Edits to a minibinder against a bacterial DUF3013 family protein

The target was a bacterial DUF3013 family protein.

Target sequence: MKKATMLTYLEEQLEKHLGDYEVGLDWDRKNHTIEVIVRLYAENNEQVAIDDVDGTLSEEEFIEFEDGLLFYNPQKSVVDDEEYLVTIPYEGKKGLRKAVLDGFIHYLKVVLDEGQSDLLDFLSDETAEVFELHWEPADFEAMIKKVAETEKEQWIAYPSY

Starting binder sequence: QTMAEMERDQRAMYRLARRYRDGELTADQLLAEMARYLGDEAEIEELRAMLARGADYEDLKRFLRRRRRRRLKTLRISPEGQQ

Structure prediction before any mutation:
Amino acid sequence: MKKATMLTYLEEQLEKHLGDYEVGLDWDRKNHTIEVIVRLYAENNEQVAIDDVDGTLSEEEFIEFEDGLLFYNPQKSVVDDEEYLVTIPYEGKKGLRKAVLDGFIHYLKVVLDEGQSDLLDFLSDETAEVFELHWEPADFEAMIKKVAETEKEQWIAYPSY
Amino acid sequence: QTMAEMERDQRAMYRLARRYRDGELTADQLLAEMARYLGDEAEIEELRAMLARGADYEDLKRFLRRRRRRRLKTLRISPEGQQ
């Protein structure tokens, strides 16, 4: 039985807890990052026209939304925070506490469940103008603390290459 | 630009990236061909900078994916589309 790494642990936990969502992982070995890529879909039954960032209209049958959540090494990674919903530092080869990863998975489920509902409301609600996911650092930290109360301290290492 | 047109352009840019990987295009040639699809000077300069740092095919795929995501990360209702 192999030791878990941040990559294999996230892959397993995302499938287990977020399997109803399209979620992917991208390990950038050169930049020392692991990105969780999430996608949401909704049927555009009312055929609402959506502007892209360039002002081009789109009246697609299905709406696709995508965002990213990034784990990075503060000493090695180059990160543009604006590209991500959240950026989360890990501690080199030691990686992260299991409680942090568990809190991340459970809080991400909250974010995606609320996001899916908000996306549907966005497409049907005349007052909604913009849809984005939202990440609240305080809620994330609260989830980590909650999980940590019932777990022995354990570290999940960054994958070796 | 429709989603279908965007996906067609995305496929074309992936093909250019593969030609660069395979040695069929130089970095300058790749930049010139990609610039026709990018259209945004900031994106063109981003690509120029990463190529100057020796970007490989995996870096180019990541660049293209993140560019597509910028269009999908914030959805806005057109005033014409409101009920």

All structures and changes in binding described here were computed, and none was checked by experiment.

The first variant, I77Y/G81V, lowered predicted affinity relative to the starting design. In the binder's C-terminal loop, I77 had rested against target V48 and F122 and shared a backbone hydrogen bond with E129. Tyrosine kept these contacts and also reached target E126 and E129, while valine at 81 lost a faint contact with target A49. The contacts did not clearly explain the decline.

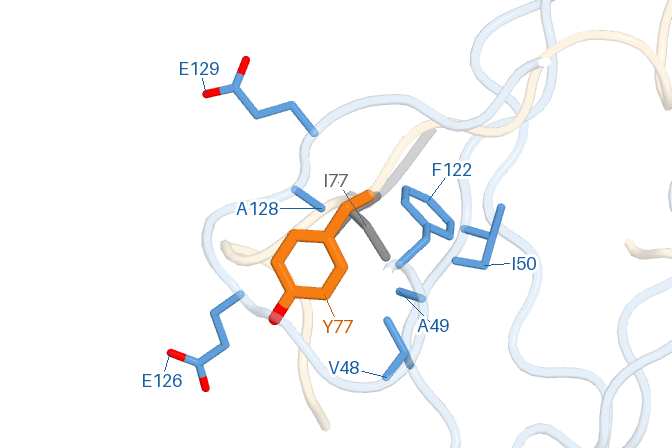
Binder edit I77Y near target V48, F122, E126 and E129, with the old side chain gray, the new one orange and target residues blue. The close-ups each come from a single predicted structure, whose polar contacts are dashed; the description keeps to bonds found in a majority of the models.

With R62A, computed binding went down sharply. R62, in the binder's fourth helix, had formed salt bridges with D26 and D28 on a target strand. Alanine has neither the reach nor the charge for this, and the complex could no longer be modelled reliably, suggesting that these bridges helped anchor the helix.

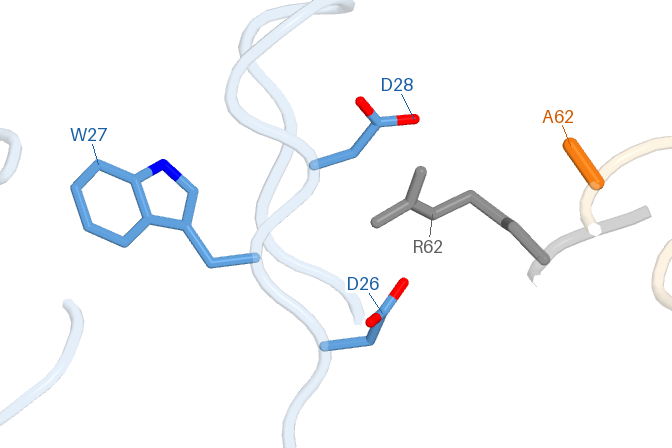
Binder edit R62A beside target D26, W27 and D28.

R62K/Q83K also caused a large fall in predicted affinity. Lysine at 62 still paired with target D28 but not D26, and binder D56 and D59 lost their salt bridges to target K30. Binder position 83 made no lasting contact before or after. Arginine's broad guanidinium group may span the aspartates better than lysine's amine, although the edits were not separated.

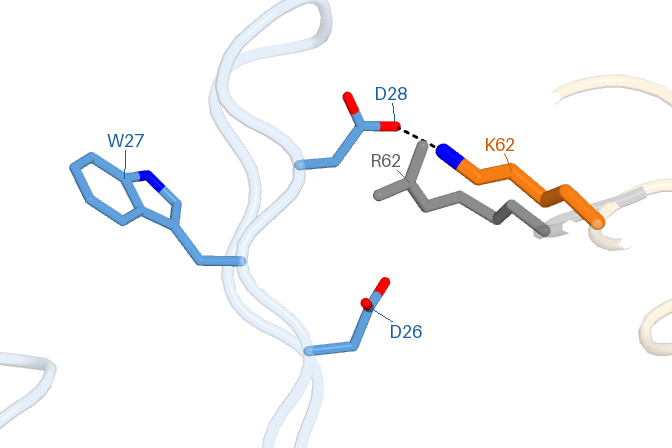
Binder edit R62K beside target D26, W27 and D28.

R69E/S78R left computed binding about the same. In the fourth helix, R69 had formed a salt bridge with target E35 and a hydrogen bond to the E83 backbone. Glutamate sat near the like charges of target E35, E66 and D67, yet still lay against the latter two and hydrogen-bonded to the G68 backbone. In the loop, arginine at 78 traded serine's contacts with target A49 for a salt bridge to D51, and binder R66 gained one to target E83. These gains may have offset the repulsion. The starting design remained the current lead.

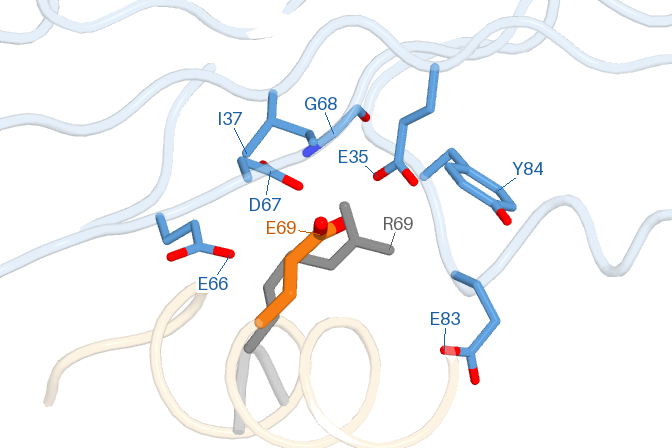
Binder edit R69E among target E35, E66, D67, G68 and E83.

Predicted affinity fell with L75H. The binder's loop leucine had nestled among target I50, F65, F122 and F131, with a backbone hydrogen bond to F131. Histidine held no persistent contact, and the binder adopted a different pose. A polar ring was probably a poor match for this hydrophobic patch.

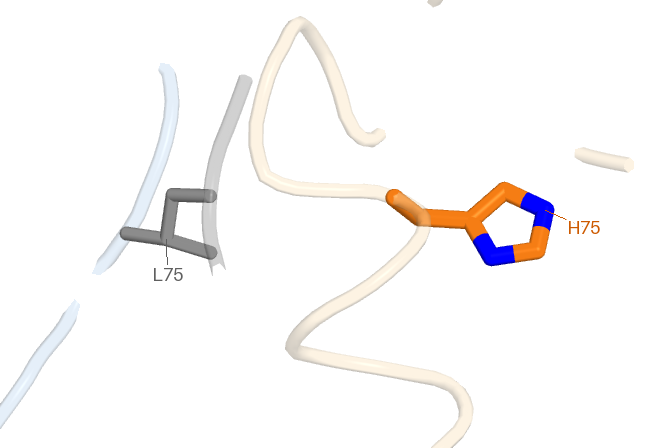
Binder edit L75H, with the old binder laid onto the new pose and no target residue close enough to draw.

For R69M/L75V, computed binding dropped steeply. Methionine removed the charge that had paired with target E35, and valine shortened the side chain facing the target's phenylalanines. No dependable placement of the binder emerged, so the loss could not be traced to either edit.

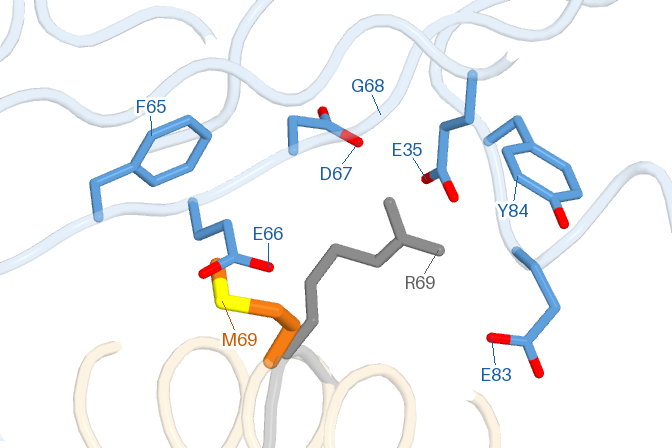
Binder edit R69M, laid onto the earlier design's pose, near target E35, E66, D67 and E83.

R62Y/R68F sent predicted affinity far down. Aromatic rings replaced two helix arginines, R62 having bridged to target D26 and D28, and R68 to target E64 and E66. The modelled complex became uncertain, plausibly because neither ring could balance those acidic side chains.

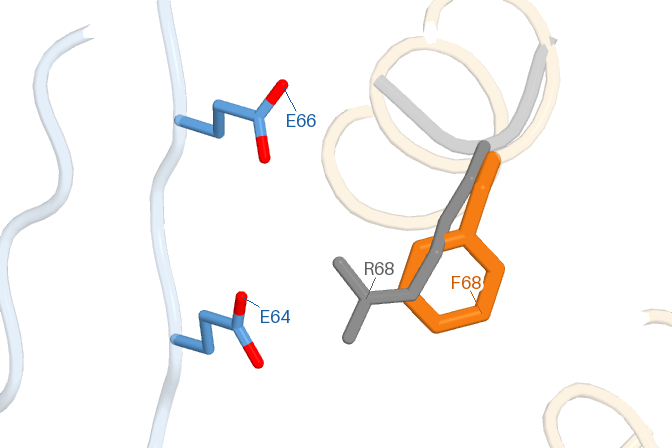
Binder edit R68F, laid onto the earlier design's pose, near target E64 and E66.

T74K made no appreciable difference to computed binding and was not kept. The binder's loop threonine had hydrogen-bonded to target E132. Lysine lost that bond and lay along target V130 and E132 without forming a salt bridge, so this position appeared tolerant of the exchange.

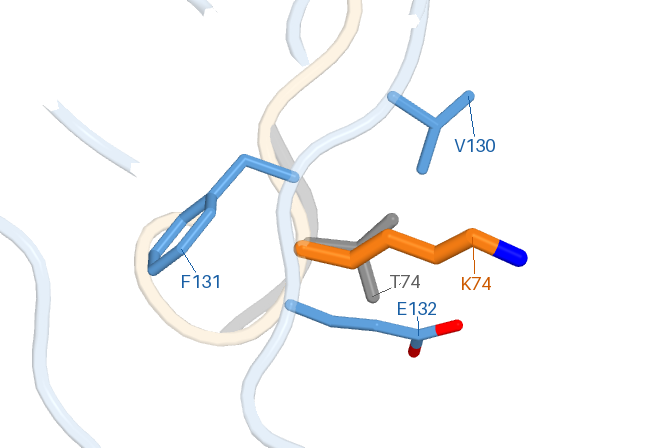
Binder edit T74K beside target V130, F131 and E132.

With Q82R, predicted affinity rose. Near the binder's C terminus, glutamine had only grazed target E126 and E129. Arginine lay against E126 and hydrogen-bonded to the backbone of target F122, D125, E126 and A128, where a helix gives way to a loop. Carbonyl oxygens exposed at a helix end suit a positive hydrogen-bond donor, which probably explained the gain. The backbone pairing with target A49 also passed from binder S78 to G81. This variant became the current lead.

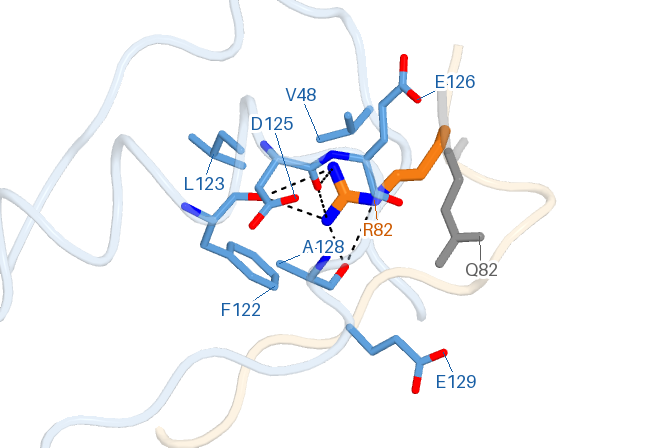
Binder edit Q82R near target F122, D125, E126 and A128.

Adding M3F/R76V raised computed binding further. In the binder's first helix, methionine had touched target E60, whereas phenylalanine also reached I50 and S58 and made a backbone hydrogen bond to S58. In the loop, valine at 76 kept the backbone pairing with target D51 and leaned on that residue instead of V130, while binder E80 came against target L57. The larger hydrophobic face at 3 or valine's preference for an extended backbone could have helped, but neither was tested alone. The current lead now carried M3F/R76V/Q82R.

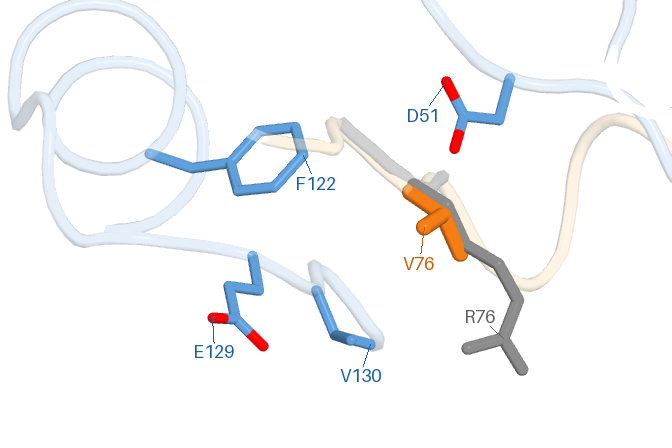
Binder edit R76V near target D51 and V130.

D56E/R69K brought a large drop in predicted affinity against this new lead. Binder loop residue D56 had paired with target K30, and R69 with target E35 and E66. Both edits preserved charge, yet the binder's position could not be predicted with confidence. Side-chain length or shape may have mattered, but the cause was unresolved, especially as glutamate at 69 had been tolerated alongside S78R.

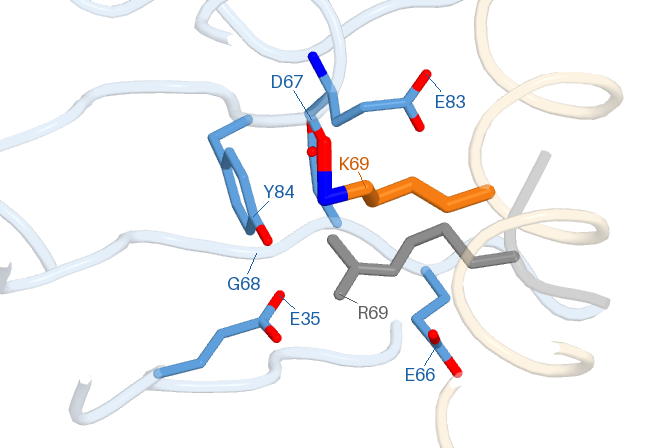
Binder edit R69K near target E35, E66, D67 and E83.

Computed binding went down markedly with R68L. Despite lying near the like charge of target R39, the helix arginine had formed salt bridges with target E64 and E66. Leucine found no stable partner, and binder Q1 and F3 lost their hydrogen bonds to target T56 and S58. This single edit suggested that the acidic pair favored a long, positive side chain.

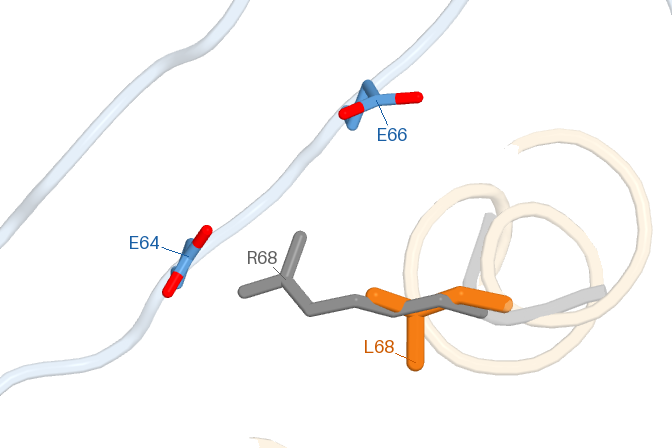
Binder edit R68L beside target E64 and E66.

Predicted affinity fell a long way with R66E. Binder R66, also in the fourth helix, had made a salt bridge with target E35 and a hydrogen bond with Y84. After the charge reversal no reliable complex was obtained, most likely because attraction to E35 had turned into repulsion.

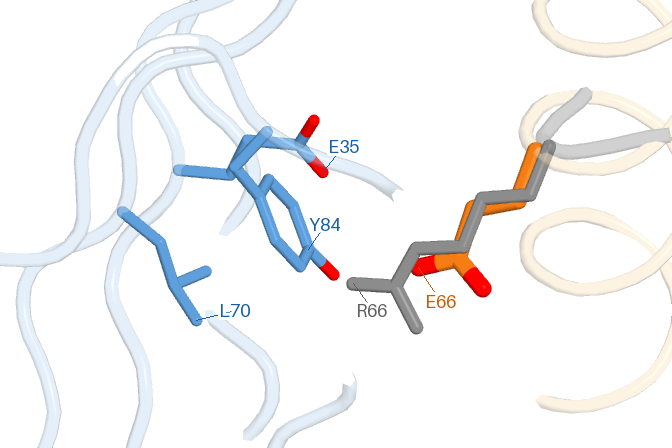
Binder edit R66E, laid onto the earlier design's pose, near target E35, L70 and Y84.

R69Y greatly reduced computed binding. Tyrosine gave up the salt bridges to target E35 and E66 but hydrogen-bonded to E35 and spread across I37, E66, D67, G68 and Y84. At the N terminus, binder F3 moved from target I50 toward I63 and E64, and Q1 lost its bond to T56. Since the R69E variant had held up, lost charge alone seemed an incomplete explanation, and the bulky ring may have disturbed the fit.

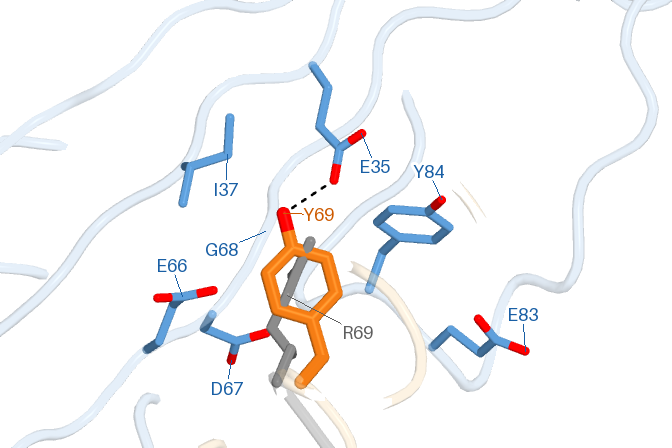
Binder edit R69Y among target E35, I37, E66, D67, G68 and Y84.

For D56K/R65M, predicted affinity was much lower. Lysine at binder position 56 abandoned the salt bridge with target K30, which carries the same charge. In the helix, R65 had bridged target D26 and E35 while lying over I37, whereas methionine only brushed D26 and I37. Either loss of charge pairing could have contributed.

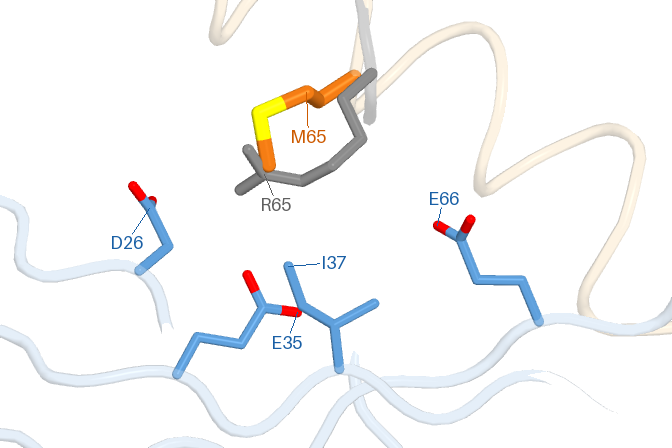
Binder edit R65M near target D26, E35 and I37.

R65Y on its own drove computed binding steeply down, and the binder was left without a trustworthy pose. Tyrosine could in principle cover target I37, but it could not replace arginine's salt bridges to D26 and E35. Hydrophobic contact thus appeared insufficient at this position.

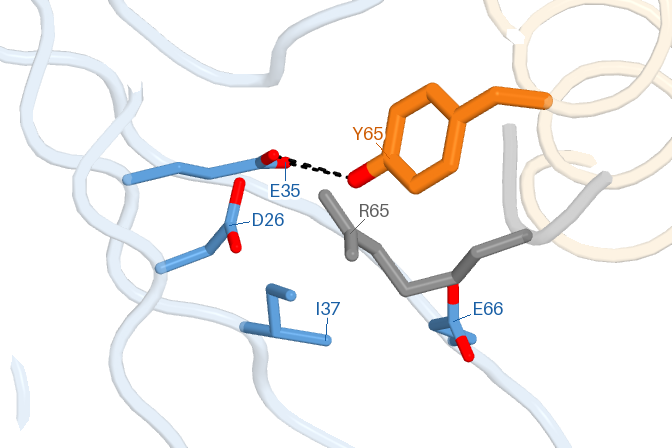
Binder edit R65Y near target D26, E35 and I37.

A large fall in predicted affinity followed D59N/R65I. Asparagine removed the helix aspartate's charge, which had paired with target K30 but also lay close to target D28. Isoleucine removed the charge facing target D26 and E35. The model gave no firm arrangement of the chains, in keeping with the other edits at 65, so the effect of D59N remained unknown.

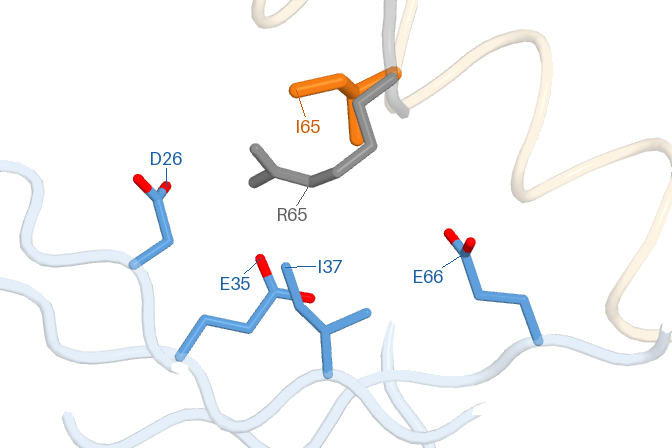
Binder edit R65I near target D26, E35 and I37.

With E80M, computed binding went down. The binder's loop glutamate had rested on target L57, and methionine, although more hydrophobic, made only slight contact there. Binder R82 also lost a hydrogen bond it had been making to the target L123 backbone, so the edit may have loosened the tail.

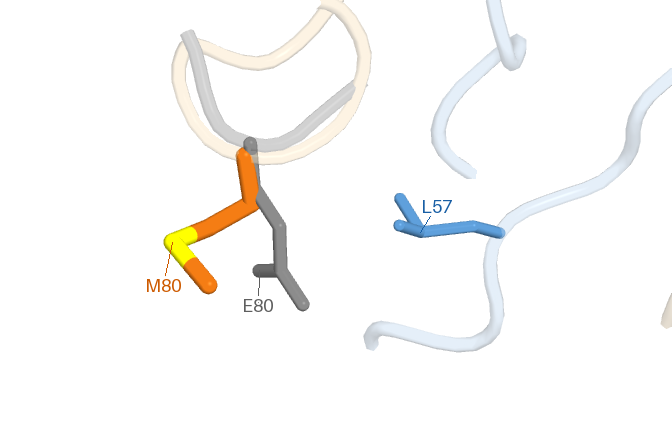
Binder edit E80M beside target L57.

The best design overall was M3F/R76V/Q82R, with a confidently modelled interface and a predicted affinity far above that of the start.

Final binder sequence: QTFAEMERDQRAMYRLARRYRDGELTADQLLAEMARYLGDEAEIEELRAMLARGADYEDLKRFLRRRRRRRLKTLVISPEGRQ

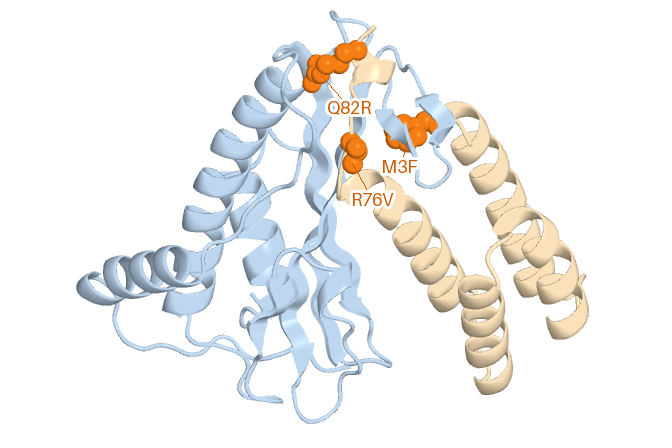
The whole final complex, with the target pale blue, the binder pale orange and side chains that differ from the start shown as orange spheres.

Taken together, the predictions favored a binder that met the target's acidic surface with an arginine-rich helix. Binder R62 faced target D26 and D28, R65 faced D26 and E35, R66 faced E35, and R68 faced E64 and E66, and a single edit at any of these binder positions was very costly. R69 was the best-supported choice at its position, although glutamate was tolerated together with S78R. Binder D56 and D59 complemented target K30 but were never edited alone.

Beyond the helix, the predictions favored a loop that paired its backbone with the target and placed aliphatic L75 and I77 against the hydrophobic patch around target F122. They also favored arginine at 82 to bond with the backbone at the end of that target helix, phenylalanine at 3 together with valine at 76, and glutamate over methionine at 80, while position 74 accepted threonine or lysine. They argued against neutral or acidic replacements for the anchoring arginines, a bulky ring at 69, a polar ring at 75, and assuming that lysine could stand in for arginine.